Minibinder edits against a cupin type-1 domain protein

The target is a cupin type-1 domain-containing protein from Pseudomonadota, and the sequence used here may be one domain of it. What this page calls binding is a computed prediction, and the structures are modelled too; nothing here is measured.

Target sequence: MYNDSKHGFDVAQTEYEAFMLEPHDWVPNNRKLPVVIYRRALMPASGDLAAAFEILFERNAWPPQWRDGIFDYHHFHATAHEILGVTDGSAQVIVGGPGGRVVTLCAGDALLLPAGTGHCLQSFARHFQVVAGYPEGQQWDIRREALTPDELASMEALPFPSLDPIDGKHGPLVEHWLHAA

The starting binder, a 75-residue helical minibinder, is the first template: MTKEEKLAELRAEAEVLSQRLRYLRRQFMPAYIRKVPNRKNGAKAEKAEIAELQKQFKEAYLKYRAVRAKIVALQ

Structure prediction before any mutation:
């Protein structure tokens, strides 16, 4: 019924990979919600990717906050879920804490990180940029140490929108996060 | 003022706020790095510095959201 073509870019069926992470030392990860990698969520040749991701995230209730790189030290966010859209360049990112899974991201890809998920920039080409969005009303922190039991409980109770940040009402968040709630 | 002139003005304001958000986010790492093991009141001072950064980021972000909302409404 509703046609997304009014956004001015081609809406293709989004390929994705979803995987669970176990707690790793001081990095809690998220034992209830998987990480999701979207491949070619937006097509790089279609123009200003940063603006396009910002419009998309805003529409799907993951309002964008900033454009920058991923920090090159291991950290996680205990107070917000995070969507990263790759707007320029490419990088290898360690997901899950030290010794974790290395994920290659290219312009047009996106990465959905549930709260608690360790991440660290490992390497990048000459330049690398993402747009970051967070659920409405959530504010990120930067954690580099184990959570207290109360902090962990609060993190695991953190709500999220019913809309996938990339695919809206039909995306992998609906399939894999809503089931876990 | 024309619609196009107003949009250009709003987009310029959004760009300034975007650069400020990038700058403020980058300050969080230096704040954590400045921890000095032997500083008698360092943990309390660092917590206050991080809280100030969080406040400034949130203030800039709310302004950014308001400007973006005006752009969307006018387009």
């Amino acid at each position: 019924m509703y046609n997304d073509s009014k956004h001015g870019f081609d809406v293709a069926q989004t390929e994705y990979e979803a995987f669970m992470l176990e707690p790793h030392d001081w990095v809690p990860n998220n034992r209830k919600l998987p990480v999701v990698i979207y491949r070619r969520a937006l097509m790089p040749a279609s123009g200003d990717l940063a603006a396009a991701f910002e419009i998309l995230f805003e529409r799907n209730a993951w309002p964008p906050q900033w454009r920058d790189g991923i920090f090159d030290y291991h950290h996680f966010h205990a107070t917000a879920h995070e969507i990263l859209g790759v707007t320029d360049g490419s990088a290898q990112v360690i997901v899950g804490g030290p010794g974790g899974r290395v994920v290659t991201l290219c312009a047009g890809d996106a990465l959905l990180l549930p709260a608690g998920t360790g991440h660290c920039l490992q390497s990048f080409a000459r330049h690398f940029q993402v747009v970051a969005g967070y659920p409405e009303g959530q504010q990120w922190d930067i954690r580099r140490e184990a959570l207290t039991p109360d902090e962990l409980a609060s993190m695991e109770a953190l709500p999220f929108p019913s809309l996938d940040p990339i695919d809206g009402k039909h995306g992998p968040l609906v399939e894999h996060w809503l089931h876990a709630a | 003022m024309t619609k196009e002139e107003k949009l250009a003005e709003l987009r310029a304001e959004a760009e300034v706020l975007s650069q400020r958000l990038r700058y403020l986010r980058r300050q969080f790492m230096p704040a954590y790095i400045r921890k000095v093991p032997n500083r008698k009141n360092g943990a309390k001072a660092e917590k206050a510095e991080i809280a100030e950064l969080q406040k400034q980021f949130k203030e800039a972000y709310l302004k950014y959201r308001a400007v973006r909302a005006k752009i969307v409404a006018l387009q």

The site on the target combines several kinds of surface. A helix offers the acids Glu54 and Glu58 beside Ile55. A strand runs from Gln65 through Trp66 and Arg67 to Asp68, and loops add Phe71, Tyr73, Trp140, Ile142 and a charged stretch from Arg143 to Glu145. In the starting model, helix 1 of the binder lays Arg25 and Arg26 near Asp68 and Phe28 near Trp140. Helix 2 sets Phe57 against Trp140, and points Arg65 and Arg68 at the acidic helix.

The first mutant carries two edits in helix 1, Arg26 to Gln and Tyr32 to Gln. It is predicted to bind much more weakly, so the template stays. Arg26 forms a salt bridge with the target's Asp68, while Gln26 hardly reaches it. Tyr32 hydrogen-bonds to the backbone of Ile142 and rests on that residue; Gln32 holds nothing steadily. A likely reason is that neutral Gln cannot replace the charge pairing with Asp68.

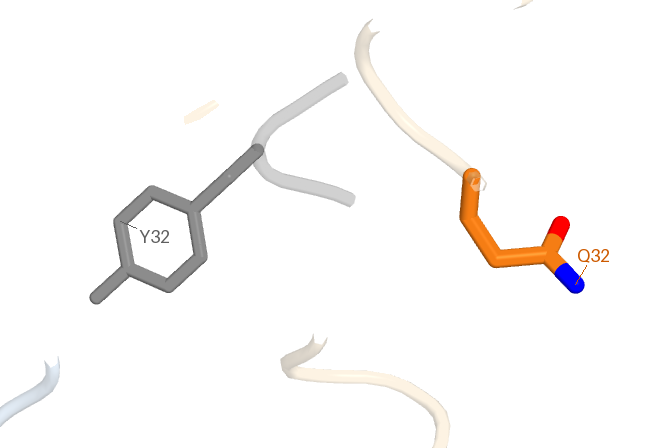
Tyr32 to Gln, old side chain gray and new one orange, with the old binder laid onto the new pose; no target residue is close enough to be drawn. These views use one predicted model apiece and draw its polar contacts as dashes; the description keeps to bonds found in a majority of the models.

Next come Arg26 to Lys and, in helix 2, Arg68 to His. This mutant is predicted to bind more weakly than the template, which is kept. Lys26 preserves the salt bridge with Asp68. Arg68 has salt bridges with Glu54 and Glu58, whereas His68 touches both, adds Pro64 and hydrogen-bonds to the backbone of Glu54. The loss may come from His carrying less positive charge than Arg beside two acids, though the edits are not separated.

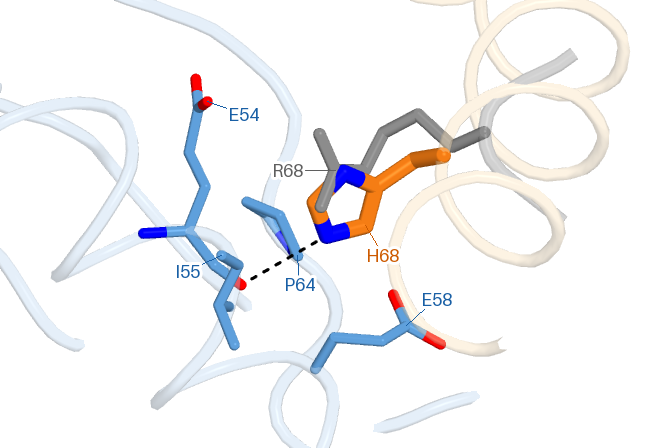
Arg68 to His, with target residues Glu54, Ile55, Glu58 and Pro64.

Another mutant pairs Arg25 to Phe with Phe28 to Met, both in helix 1. Predicted binding is much weaker, and the template is unchanged. Arg25 lies against Trp66, Phe71 and Trp140, pairs with Asp68 and hydrogen-bonds to the backbone of Gly69. Phe25 keeps the aromatic neighbours but not the polar links. Met28 still touches Trp140 and Ile142, and its backbone bonds to Tyr73. The binder also shifts, perhaps because Phe leaves the charge of Asp68 unanswered.

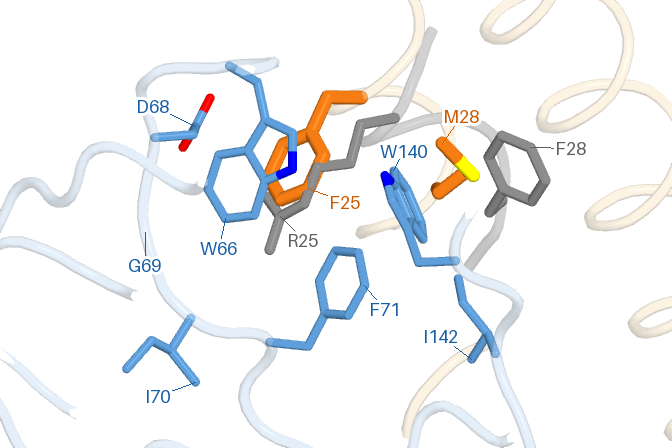
Arg25 to Phe and Phe28 to Met, with target residues Trp66, Asp68, Gly69, Ile70, Phe71, Trp140 and Ile142.

Phe28 to Tyr is then combined with Phe57 to Ile in helix 2. The pair is predicted to bind more weakly, and the template holds. Tyr28 retains Trp140 and Ile142, reaches Asp141 and gains a hydrogen bond to the backbone of Ile142. Ile57 still meets Trp140, as Phe57 does. The contacts therefore do not explain the loss.

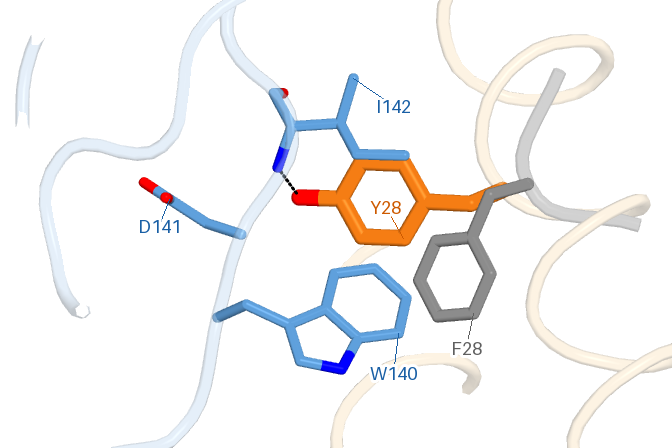
Phe28 to Tyr, with target residues Trp140, Asp141 and Ile142.

In the following mutant, Arg22 in helix 1 becomes Met and Tyr64 in helix 2 becomes Trp. It is predicted to bind more tightly and becomes the new template. Arg22 hydrogen-bonds to the backbone of Arg67 and lies on Asp68; Met22 keeps only the second contact. Tyr64 has slight contact with Glu54, Pro64 and Gln65, and Trp64 covers all three more fully. The larger aromatic surface may help, but the share of each edit is unknown.

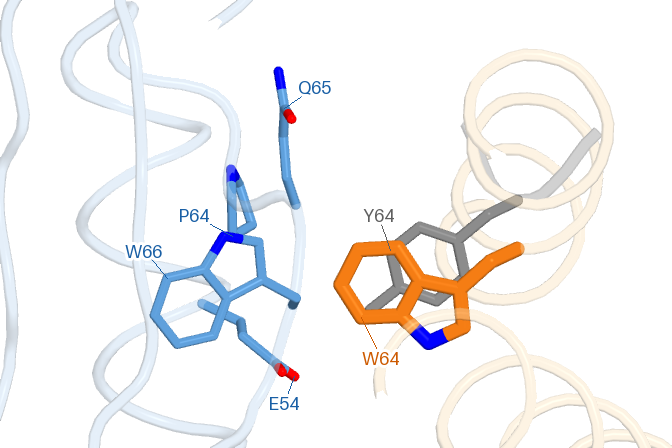
Tyr64 to Trp, with target residues Glu54, Pro64, Gln65 and Trp66.

On this template, Arg25 to Met is tried with Arg26 to Leu. The mutant is predicted to bind much more weakly and is not carried forward. Both salt bridges to Asp68 disappear. The binder settles in a different pose, where Met25 touches Ala52 and Leu26 touches Tyr2 and Phe9. Two uncharged side chains probably give Asp68 too little to hold.

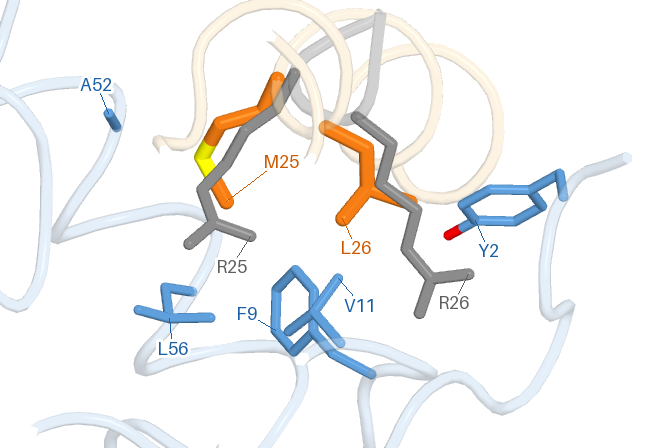
Arg25 to Met and Arg26 to Leu, with the old binder laid onto the new pose and target residues Tyr2, Phe9, Val11, Ala52 and Leu56.

A triple mutant brings Arg25 to Gln, Pro30 to Tyr and Phe57 to Tyr. Much weaker binding is predicted, so the template remains. In the template, Arg25 holds Asp68 and the aromatic patch, Phe57 lies on Trp140, and Pro30 has no steady partner. The mutant's model is too uncertain for its new contacts to be read, and they cannot explain the result.

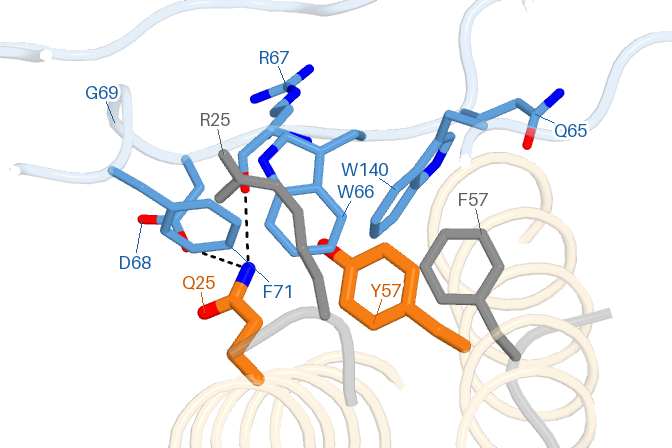
Arg25 to Gln and Phe57 to Tyr, with target residues Gln65, Trp66, Arg67, Asp68, Gly69, Phe71 and Trp140.

Arg26 to Tyr joins Phe57 to Tyr in the next mutant. It, too, is predicted to bind much more weakly, leaving the template in place. Tyr26 loses the salt bridge with Asp68 and finds no steady replacement. Tyr57 moves from Trp140 to Trp66 and hydrogen-bonds to the backbone of Arg67. The binder shifts, and Arg25 no longer reaches Trp140 or the backbone of Gly69. The missing charge at position 26 is a plausible cause.

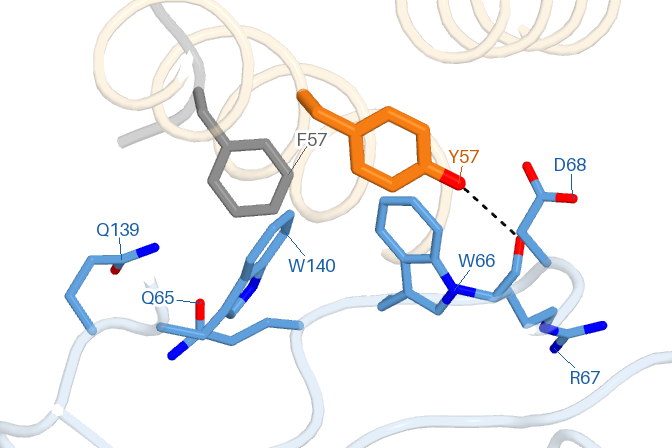
Phe57 to Tyr, with target residues Gln65, Trp66, Arg67, Asp68, Gln139 and Trp140.

Phe57 to Tyr is also tried beside Ser18 to Leu, in helix 1. Predicted binding is again much weaker, and the template stands. Ser18 only grazes Arg67, while Leu18 rests on it. Tyr57 keeps Trp140, adds Gln139 and hydrogen-bonds to Gln65. Elsewhere, Trp64 loses Glu54 and Gln65, and Arg68 loses its salt bridge with Glu58. Those losses may outweigh the local gains.

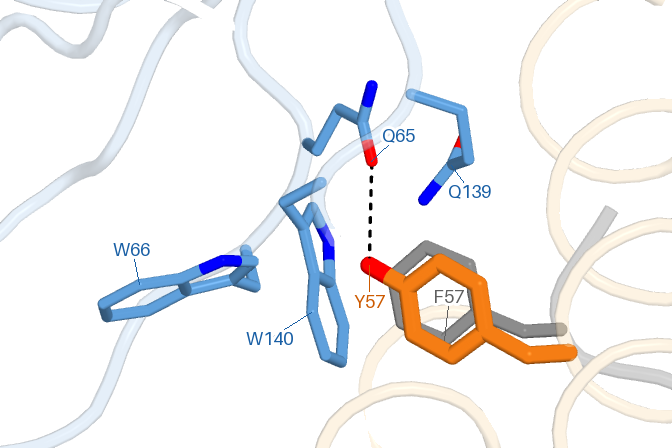
Phe57 to Tyr, with target residues Gln65, Trp66, Gln139 and Trp140.

Now Arg25 to Met comes with Phe28 to Leu. The outcome is much weaker predicted binding, with no change of template. Met25 leaves Asp68 and the aromatic patch for Ala52, and Leu28 gives up Trp140 and Ile142 for a faint contact with Ser46. The binder moves, and Phe57 also loses Trp140. Without its charge, position 25 may no longer anchor the helix.

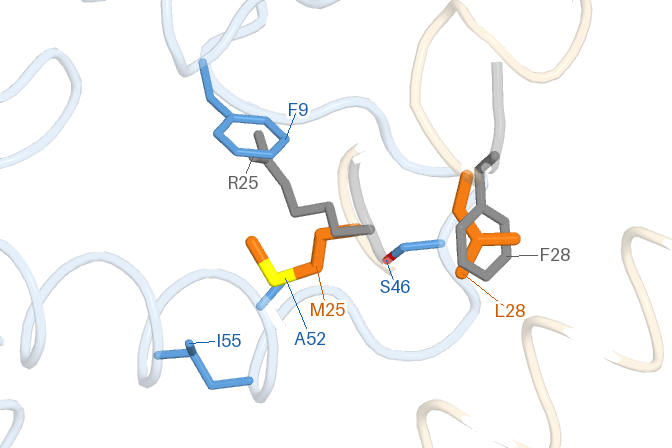
Arg25 to Met and Phe28 to Leu, with the old binder laid onto the new pose and target residues Phe9, Ser46, Ala52 and Ile55.

Two helix 2 edits follow, Trp64 to Tyr and Arg68 to Glu. The mutant is predicted to bind much more weakly than the template, which is retained. Trp64 covers Glu54, Pro64 and Gln65, and Arg68 pairs with Glu58. The new model is too uncertain to assign contacts, but placing a negative Glu near Glu54 and Glu58 would be expected to cause repulsion.

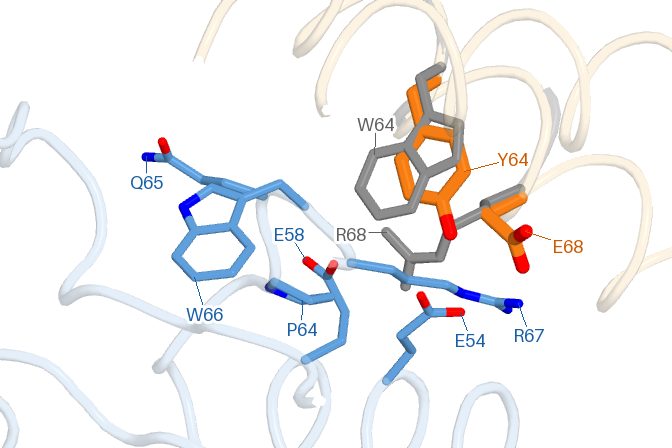
Trp64 to Tyr and Arg68 to Glu, with the mutant laid onto the earlier pose and target residues Glu54, Glu58, Pro64, Gln65, Trp66 and Arg67.

Leu21 to Ala and Arg25 to Gln, both in helix 1, make up another mutant. It is predicted to bind much more weakly, and the template does not change. Leu21 barely meets Gln65, while Ala21 sits on Ile55 in a different pose. Gln25 exchanges its Asp68 and aromatic contacts for Leu42 and Ala52. Gln is polar but uncharged, which may be too little opposite Asp68.

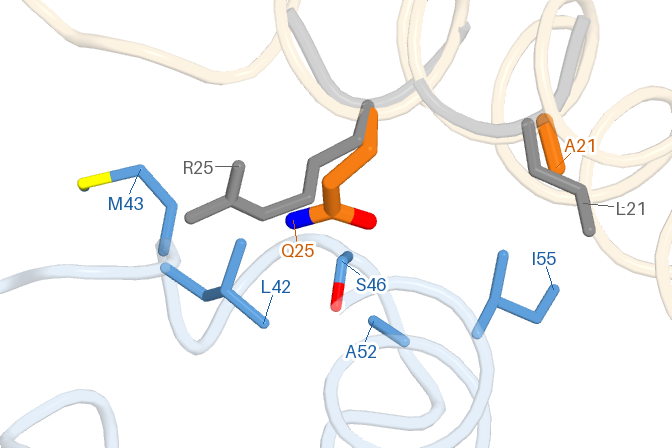
Arg25 to Gln and Leu21 to Ala, with the old binder laid onto the new pose and target residues Leu42, Met43, Ser46, Ala52 and Ile55.

Phe28 to Gln is paired with Tyr32 to Glu. This mutant is predicted to bind more tightly and replaces the template. Gln28 keeps Trp140 but drops Ile142. Tyr32 has no steady contact in the template, whereas Glu32 forms a salt bridge with Arg144. Pro30, unedited, now touches Tyr73, Ile142 and Arg144. The new charge pairing may contribute, though the edits are not tested apart.

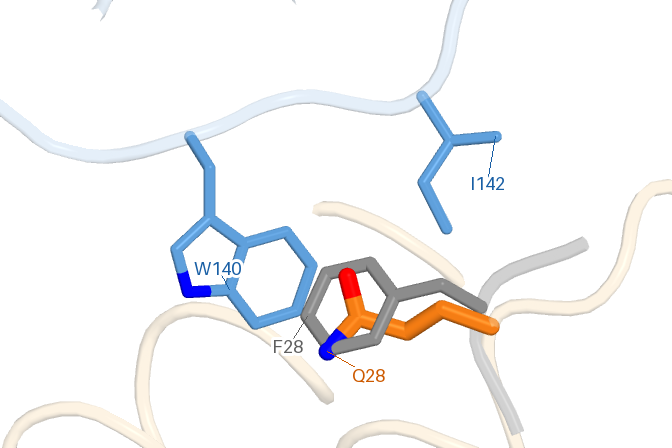
Phe28 to Gln, with target residues Trp140 and Ile142.

Ser18 to Asn is then joined by Ala69 to Phe in helix 2. Predicted binding is about as tight as before, so the template is kept. Asn18 hydrogen-bonds to the backbone of Arg67 and rests on that residue, and Phe69 gains Glu58. Arg68, however, loses its salt bridge with Glu54. The gains and that loss may roughly cancel.

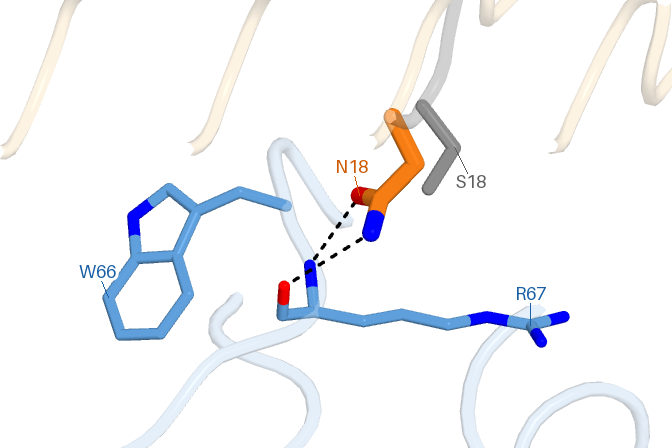
Ser18 to Asn, with target residues Trp66 and Arg67.

Three edits arrive together: Ala14 to Phe and Pro37 to Ala in helix 1, and Trp64 to Phe in helix 2. The mutant is predicted to bind more tightly and is the new template. Phe14 covers Arg67, where Ala14 has no steady contact. Position 37 touches nothing steadily before or after. Phe64 keeps Gln65 but gives up Glu54 and Pro64. Met29 gains Phe71, His75 and Ile142, while Pro30 loses its contacts. Added surface at position 14 may help, but nothing isolates it.

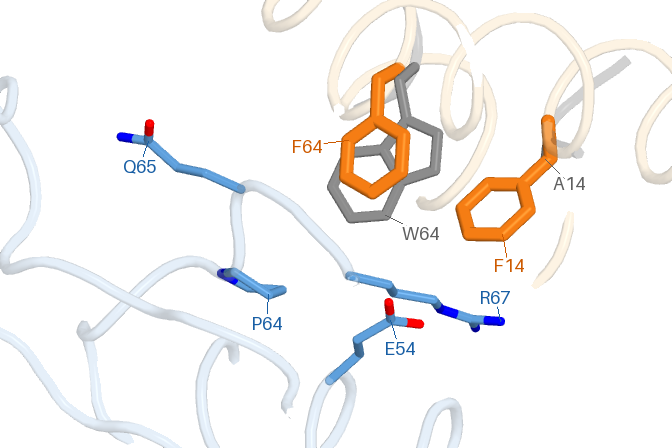
Trp64 to Phe and Ala14 to Phe, with target residues Glu54, Pro64, Gln65 and Arg67.

A further helix 1 mutant has Ser18 to Glu and Val36 to Thr. It is predicted to bind about equally tightly, and the template carries on. Glu18 forms a salt bridge with Arg67. Val36 lies on Arg144 and Glu145, but Thr36 only brushes Glu145. One charge pair gained may offset the contact lost.

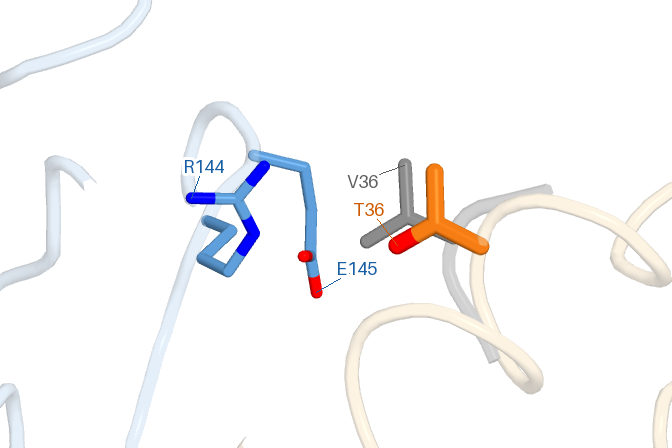
Val36 to Thr, with target residues Arg144 and Glu145.

Met22 to Leu, Arg65 to Lys and Arg68 to Ser form the next mutant. Much weaker binding is predicted, and the template is not replaced. Leu22 still rests on Asp68. Arg65 pairs with Glu58 and Glu136 and touches Pro63; Lys65 keeps only Glu136. Ser68 loses Glu54 and Glu58 altogether. Fewer charge pairs with the acidic helix probably matter here.

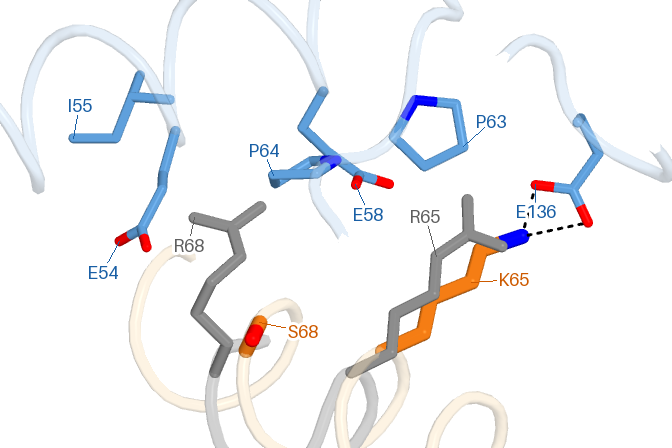
Arg65 to Lys and Arg68 to Ser, with target residues Glu54, Ile55, Glu58, Pro63, Pro64 and Glu136.

The best design overall is therefore the template with Phe14, Met22, Gln28, Glu32, Ala37 and Phe64, predicted to bind far more tightly than the starting binder. In its final model, Glu32 rests on Ile142 and its salt bridge with Arg144 is no longer seen.

Final design: MTKEEKLAELRAEFEVLSQRLMYLRRQQMPAEIRKVANRKNGAKAEKAEIAELQKQFKEAYLKFRAVRAKIVALQ

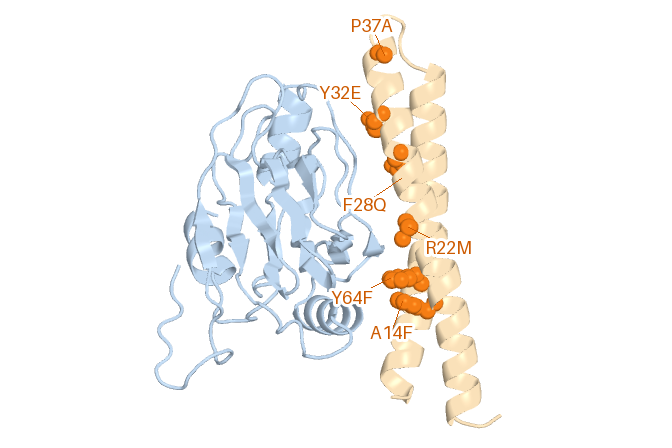
The whole final complex, target pale blue and binder pale orange, with side chains that differ from the start as orange spheres.

For this target, the predictions favor a binder that keeps positive charge opposite the acids. Arg25 is the clearest case: Phe, Met and Gln all appear only in much weaker mutants, though always beside other edits. At position 26, the neutral replacements fare badly, and Lys keeps the Asp68 contact but comes in a weaker pair. Arg65 and Arg68 face Glu58 and its neighbours, and His, Glu and Ser at position 68 all accompany losses. A negative side chain there is best avoided.

Position 57 favors Phe against Trp140, since the mutants with Ile or Tyr are all weaker. Position 64 seems to suit a broad aromatic, with Trp and then Phe in improved mutants. Position 28 accepts polar Gln in a favorable pair, while Met, Tyr and Leu occur only in weaker ones. Glu32 suits the area near Arg144, Met22 can lie on Asp68, and Phe14 can cover Arg67, but each of these arrives with other edits. Position 18 tolerates Asn or Glu without clear gain. A new local contact is not enough if it costs the charge pairs or shifts the binder.